Designing a nanobody against an EthD family reductase

The target is an EthD family reductase from a Dehalococcoidia bacterium: MSRQRFIYQLTIQCSPQMEAEFNKWYDEVHIPLVMRGGMLKAISRYKVTDAIETNVSKYLTVCEFEDRAAFEKWLASDILAEAKADREKTMGGKDVVWTSRAFYEPMARFGV

The starting nanobody, numbered sequentially like the target: QVQLVESGGGLVQVGGSLRLSCVVSGSIFSGREIGWYRQAPGKRREMVADIVLLGYKLYAGSVKGRFTISRDNAKKTSYLQMNNVKPEDTGVYYCRLETQRDYWGQGTQVTVSS

Folding the sequences together gives this model.
């Protein structure tokens, strides 16, 4: 295993009524689309089970890029443009919101 | 209260140019994603151009090379320069500010005539 990857992290909230439609679209359409071109190496998704704090969003997405340069190339890409266009076409006006976004560069890794 | 006010719409001839403005108030503007979307009669709203994270600019394929998005952080304003307009560019143009939620303007009408 080589070096740690650059992380783009985001959280998503939706109404209970939207969960099935959102998750199906996200997993089957959106994620495959954004992963084209090899700039994005992996996406991991998590659903909240227990919240300690208030206003915790239901879904967490962790996107892994080889490095910051790959992330910035993806930000400028026709792939991302197509993904944003599809998101508006498919999910526009629906009760689904990207609630938090941050970028992280590697610091340290601890493990066995 | 967050407000987005579009202006600059109107009638423009095919092949002509028009500049739209969106003034944002009541929110942090710098560093936020700001974009332009349009809706033609009987169609769903579609992305036109977007300034995304770190200032990168994205365009719908149908407007690439003809439209330019820009921003002035001091004025909390986004601009859409529309050049070489086509009949299919007719519609209501909305600006969108993306934070922990979406904010939309009221829209400004653009009508391309021959």
């Amino acid at each position: 295993m080589s070096r740690q990857r650059f992380i783009y992290q985001l959280t998503i909230q939706c109404s209970p009524q939207m969960e099935a439609e959102f998750n199906k679209w996200y997993d089957e359409v959106h994620i495959p689309l954004v992963m084209r071109g090899g700039m994005l190496k992996a996406i991991s998704r998590y659903k909240v089970t227990d919240a300690i704090e208030t206003n915790v969003s239901k879904y967490l997405t962790v996107c892994e890029f080889e490095d910051r340069a790959a992330f910035e190339k993806w930000l400028a890409s026709d792939i991302l443009a197509e993904a944003k266009a599809d998101r508006e076409k498919t999910m526009g006006g629906k009760d689904v919101v990207w609630t938090s976004r941050a970028f992280y560069e590697p610091m340290a890794r601890f493990g066995v | 209260q967050v407000q987005l006010v579009e202006s600059g719409g109107g009638l423009v001839q095919v092949g002509g140019s028009l500049r739209l403005s969106c003034v944002v108030s009541g929110s942090i503007f710098s560093g936020r994603e700001i974009g332009w979307y349009r809706q033609a009669p009987g169609k769903r709203r579609e992305m036109v151009a977007d300034i995304v994270l770190l200032g990168y600019k994205l365009y719908a394929g149908s407007v690439k090379g003809r439209f330019t998005i820009s921003r002035d952080n001091a004025k909390k304003t986004s601009y859409l320069q529309m050049n070489n307009v086509k009949p299919e560019d007719t519609g209501v143009y909305y600006c969108r500010l993306e934070t922990q939620r979406d904010y939309w303007g009221q829209g400004t009408q653009v009508t391309v005539s021959s």

All structures and binding outcomes here are computed predictions, not laboratory measurements.

What happens when the binder receives E33D and L53I? The pair is computed to be favorable and becomes the reference, the design to beat. In CDR1, the shorter aspartate keeps the salt bridges to target K84 and R101. In CDR2, isoleucine packs against target Y8, L75 and F103, as leucine did. The partners are unchanged, so the contacts leave the gain unexplained.

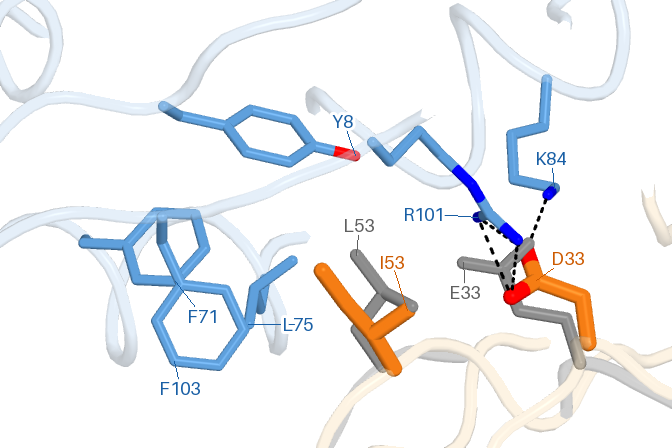
Binder swaps L53I and E33D near target Y8, L75, K84, R101 and F103, with old side chains gray, new ones orange and target residues blue. These views use one predicted model apiece and draw its polar contacts as dashes; only those that persist from model to model count as bonds in the text.

How do Y59V and D102W fare? They are computed to be strongly unfavorable. Binder position 59 in CDR2 only grazes target A81 either way. In CDR3, D102 brushed target R87, while tryptophan lies against R87 and W98. Despite the added packing, giving up an acid near an arginine may be costly.

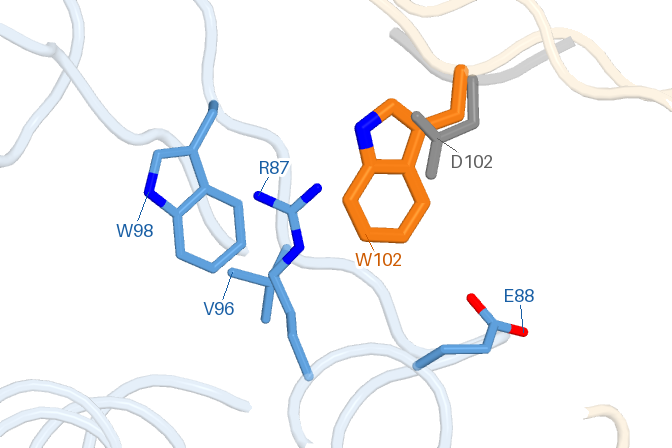
Binder D102W near target R87, E88 and W98.

What about I53L with Q100I? This step is computed to be highly unfavorable. Leucine keeps the same hydrophobic partners at 53. In CDR3, glutamine's light contact with target V97, W98 and T99 narrows to isoleucine packing on T99 alone. So small a shift does not account for the drop.

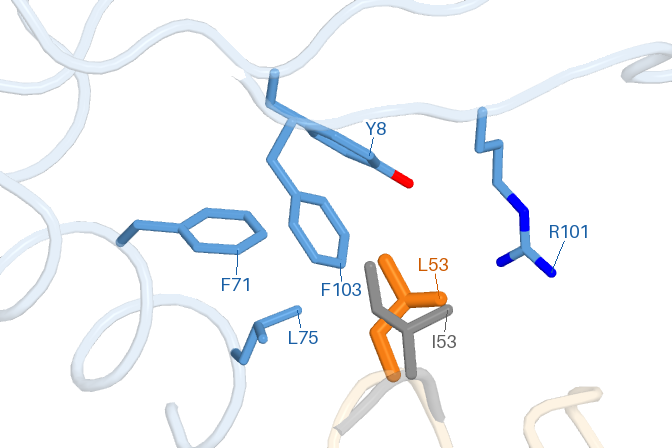
Binder I53L near target Y8, L75 and F103.

And I53V with L58Y? The result is computed to be very unfavorable. The smaller valine no longer reaches target Y8. Tyrosine at 58 in CDR2 gains a hydrogen bond to the target's L75 backbone but leaves A76, and binder Y56 loses its hydrogen bond to target E72. The ring may be too bulky to sit against this helix without shifting its neighbors.

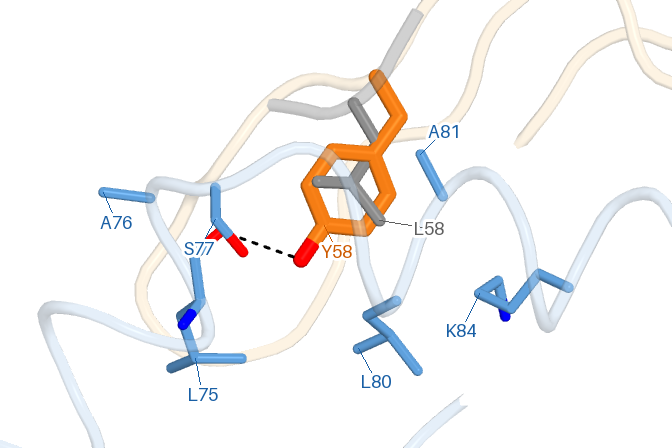
Binder L58Y near target L75, A76, L80 and A81.

What do I53P and T99A do? Together they are computed to be favorable, giving a new reference. Proline keeps only target F103, but binder V52 now packs against target L75, and binder E98 against target R101. Alanine at 99 in CDR3 skims target W98, as threonine did, and also R101. Proline restricts the backbone and may help CDR2 settle, though either swap could be responsible.

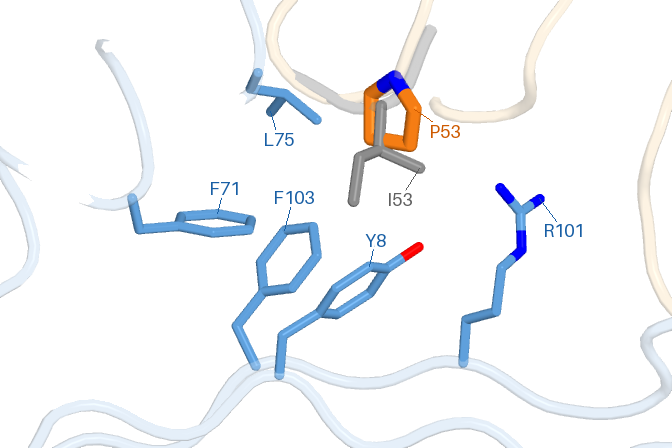
Binder I53P near target Y8, L75 and F103.

How does the binder respond to L54V and R101N? The combination is computed to be sharply unfavorable, with no reliable binding pose. Binder L54 in CDR2 rested on target E72, L75 and F103, while binder R101 in CDR3 only brushed target V97 and W98. Valine may be too short to fill leucine's place.

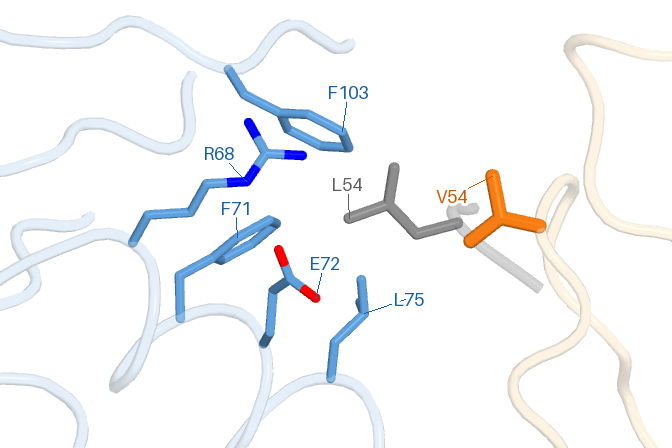
Binder L54V, laid onto the earlier design's pose, near target E72, L75 and F103.

What follows from Y59T and E98W? These are computed to be strongly unfavorable, and the model cannot place the binder with confidence. Binder Y59 had little contact, but E98 in CDR3 formed salt bridges with target K84 and R87 and a backbone hydrogen bond to target R101. Replacing an acid among these positive charges with a large neutral ring is the likelier cause.

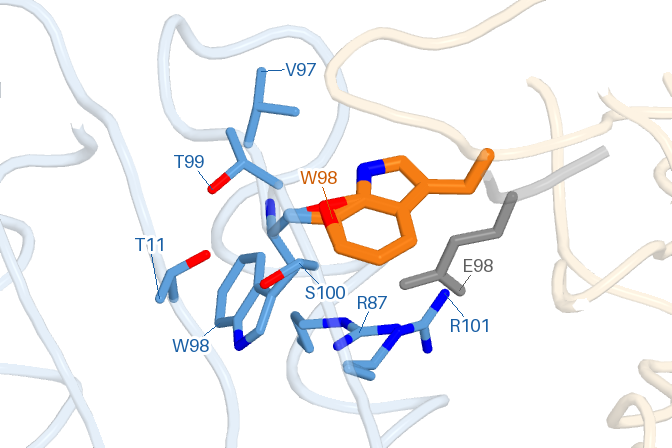
Binder E98W near target R87, W98 and R101.

What if P53L, Y56H and A99T come together? The trio is computed to be very unfavorable. Leucine reaches target Y8, L75 and R101 as well as F103, while threonine stays peripheral. Histidine at 56 in CDR2 loses tyrosine's contact with target E72, and binder V52, L54 and L58 each lose a partner. More packing at 53 may come at the expense of the rest of the loop.

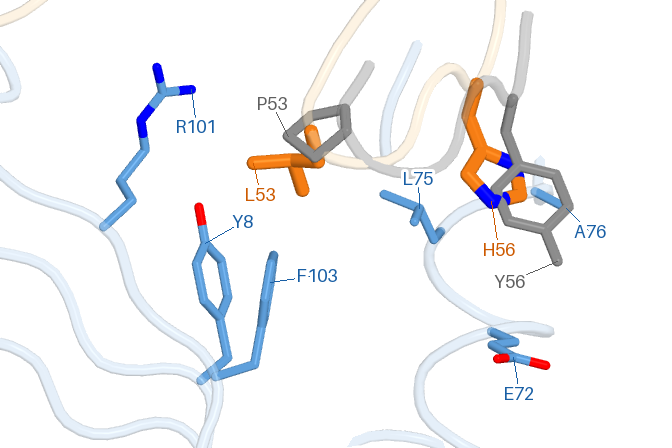
Binder P53L and Y56H near target Y8, E72, L75, A76 and F103.

How do Y56F and L58M compare with the reference? They are computed to be highly unfavorable. Phenylalanine keeps tyrosine's packing but has no hydroxyl to bond with target E72. The longer, more flexible methionine trades target A76 for K84, and binder V52 comes away from target L75. Either change could loosen CDR2's fit.

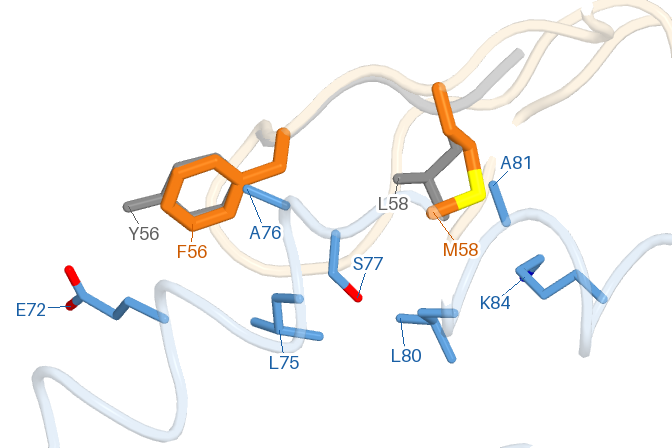
Binder L58M and Y56F near target E72, L75, A76, L80 and K84.

What comes of D33E and L54E? Computed to be severely unfavorable, they leave the pose uncertain. Glutamate at 33 bridged to target K84 and R101 in the starting design, so suspicion falls more on 54. There a negative charge replaces a leucine that lay against hydrophobic L75 and F103 and acidic E72 on the target.

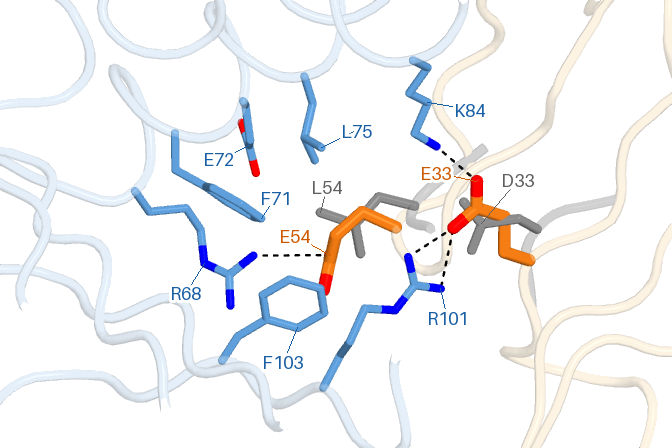
Binder L54E and D33E near target E72, L75, K84, R101 and F103.

What is the effect of F29N, G31N and R32Q? This CDR1 step is computed to be favorable and becomes the reference. None of the old residues had lasting contact with the target, and of the new ones only Q32 grazes target R101. Removing a positive charge near that arginine might help, but the contacts explain little.

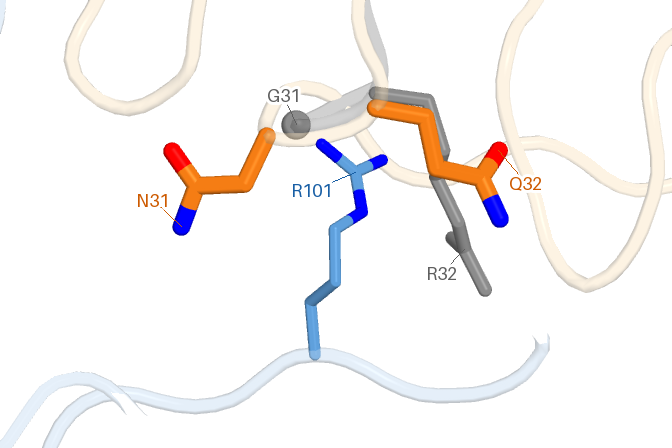
Binder R32Q and G31N with target R101.

How about D33W, P53F and R96W? The set is computed to be strongly unfavorable, and no dependable pose emerges. Binder R96 in CDR3 sat close to the like charges of target K84 and R87, so replacing it could ease repulsion. However, the step also removes D33's salt bridges and adds bulky rings that may crowd the interface.

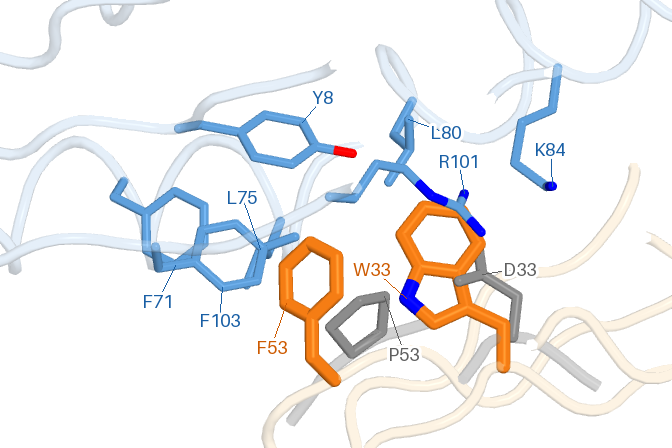
Binder D33W and P53F near target L75, K84, R101 and F103.

Where do D33K and L58S lead? The outcome is computed to be very unfavorable, with the binder's placement in doubt. Lysine reverses the charge that paired with target K84 and R101. Small, polar serine is unlikely to replace leucine's packing on target A76, L80 and A81.

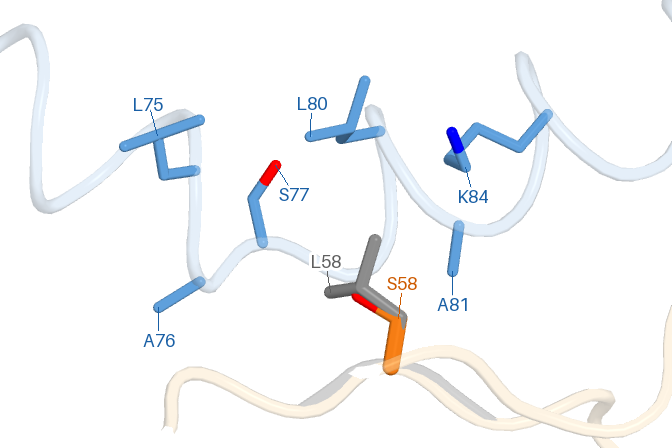
Binder L58S, laid onto the earlier design's pose, near target A76, L80 and A81.

What happens with N29F, P53L and A99T? Restoring these starting residues is computed to be highly unfavorable. Position 29 stays clear of the target, and 99 keeps its faint contacts. Leucine at 53 regains target Y8 and L75, but binder D50, V52 and L54 lose packing on target K84, L75 and E72, respectively. Again, the loop appears to fit better with proline.

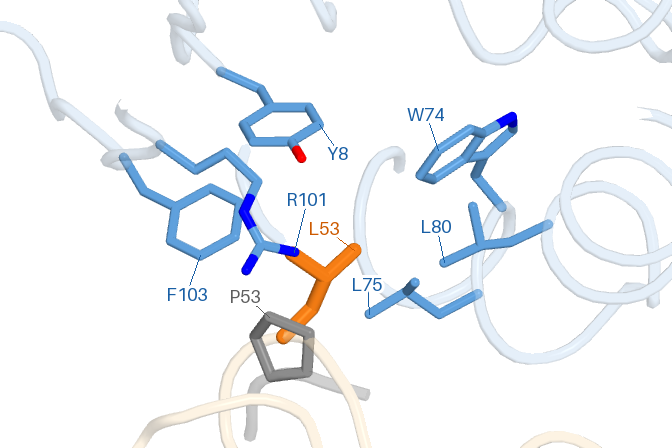
Binder P53L near target Y8, L75 and F103.

What do Y56F and Q100R bring? This step is computed to be roughly neutral, so the reference stands. Phenylalanine retains packing on target E72, L75 and A76 without the hydrogen bond, and arginine skims the same strand as glutamine. Binder W104 loses contact with target E88. Unless arginine compensates, the hydroxyl at 56 seems dispensable, which points toward L58M in the earlier Y56F step.

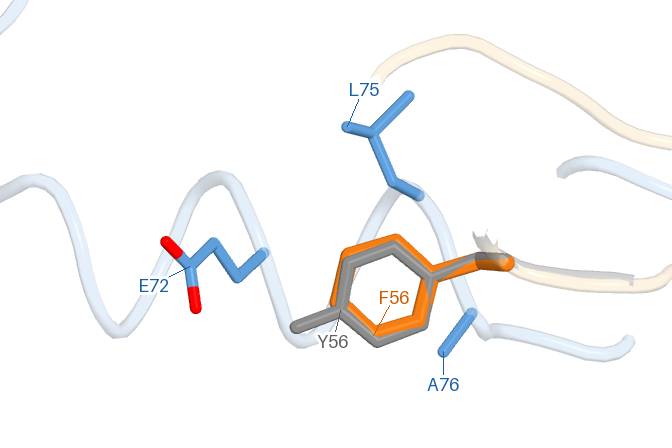
Binder Y56F near target E72, L75 and A76.

How does the design take V52R, E98D and R101Y? They are computed to be sharply unfavorable. Aspartate keeps the salt bridges at 98, and tyrosine packs against target V97. Arginine at 52 in CDR2 gives up valine's packing on target L75 and K84 for a hydrogen bond to the L75 backbone and contact with L80. Though other contacts form, binder D33 loses its bridge to target R101, and framework Y37 and M47 lose packing. A long cation may displace the binder from this positively charged area.

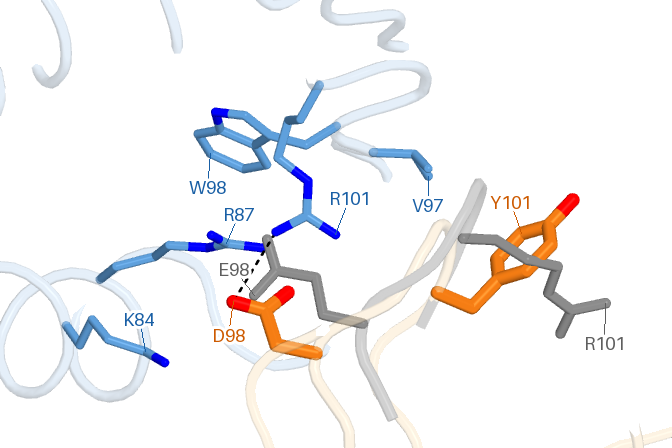
Binder E98D and R101Y near target K84, R87, V97 and R101.

And P53W with Q100Y? The pair is computed to be strongly unfavorable. Tyrosine, like glutamine, only brushes target V97, W98 and T99. Tryptophan adds target F71 and L75 to proline's contact with F103, but binder L54 loses F103, suggesting that the ring crowds its neighbor.

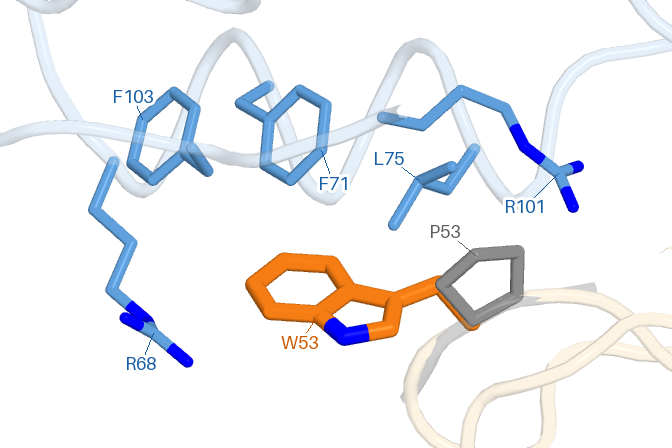
Binder P53W near target F71, L75 and F103.

The best design overall carries F29N, G31N, R32Q, E33D, L53P and T99A. It is computed to be far more favorable than the start, with a confidently predicted interface: QVQLVESGGGLVQVGGSLRLSCVVSGSINSNQDIGWYRQAPGKRREMVADIVPLGYKLYAGSVKGRFTISRDNAKKTSYLQMNNVKPEDTGVYYCRLEAQRDYWGQGTQVTVSS

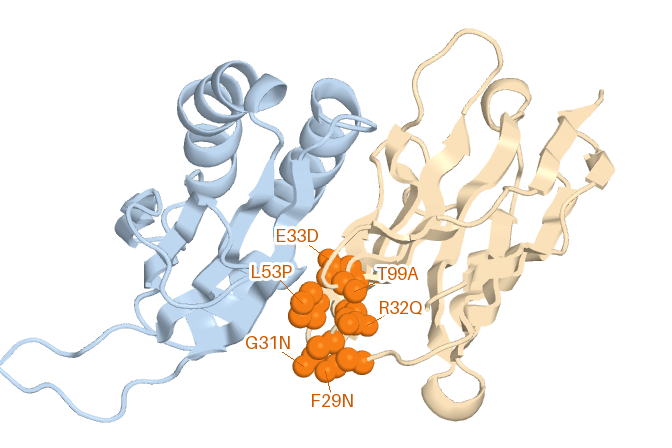
The final complex, with the target pale blue, the binder pale orange and side chains that differ from the start as orange spheres.

What does this target want from a binder? Since no swap is tested alone, each preference is an inference. The predictions favor acids at binder 33, 50 and 98, facing the target's positive cluster of K84, R87 and R101. Against target L75, F103 and the neighboring helical surface, they favor a compact, largely hydrophobic CDR2: valine at 52, proline at 53, leucines at 54 and 58, and tyrosine or perhaps phenylalanine at 56.

The best design also has polar, uncharged residues at 29, 31 and 32, and alanine at 99. Its framework supports the interface, with Y37, R45 and W104 meeting target E88, M47 lying on the helix around K84, and K64 pairing with target D78. The predictions argue against losing the acids, putting charges at 52 or 54, or forcing large rings into 53 or 58, even when a bigger side chain touches more of the target.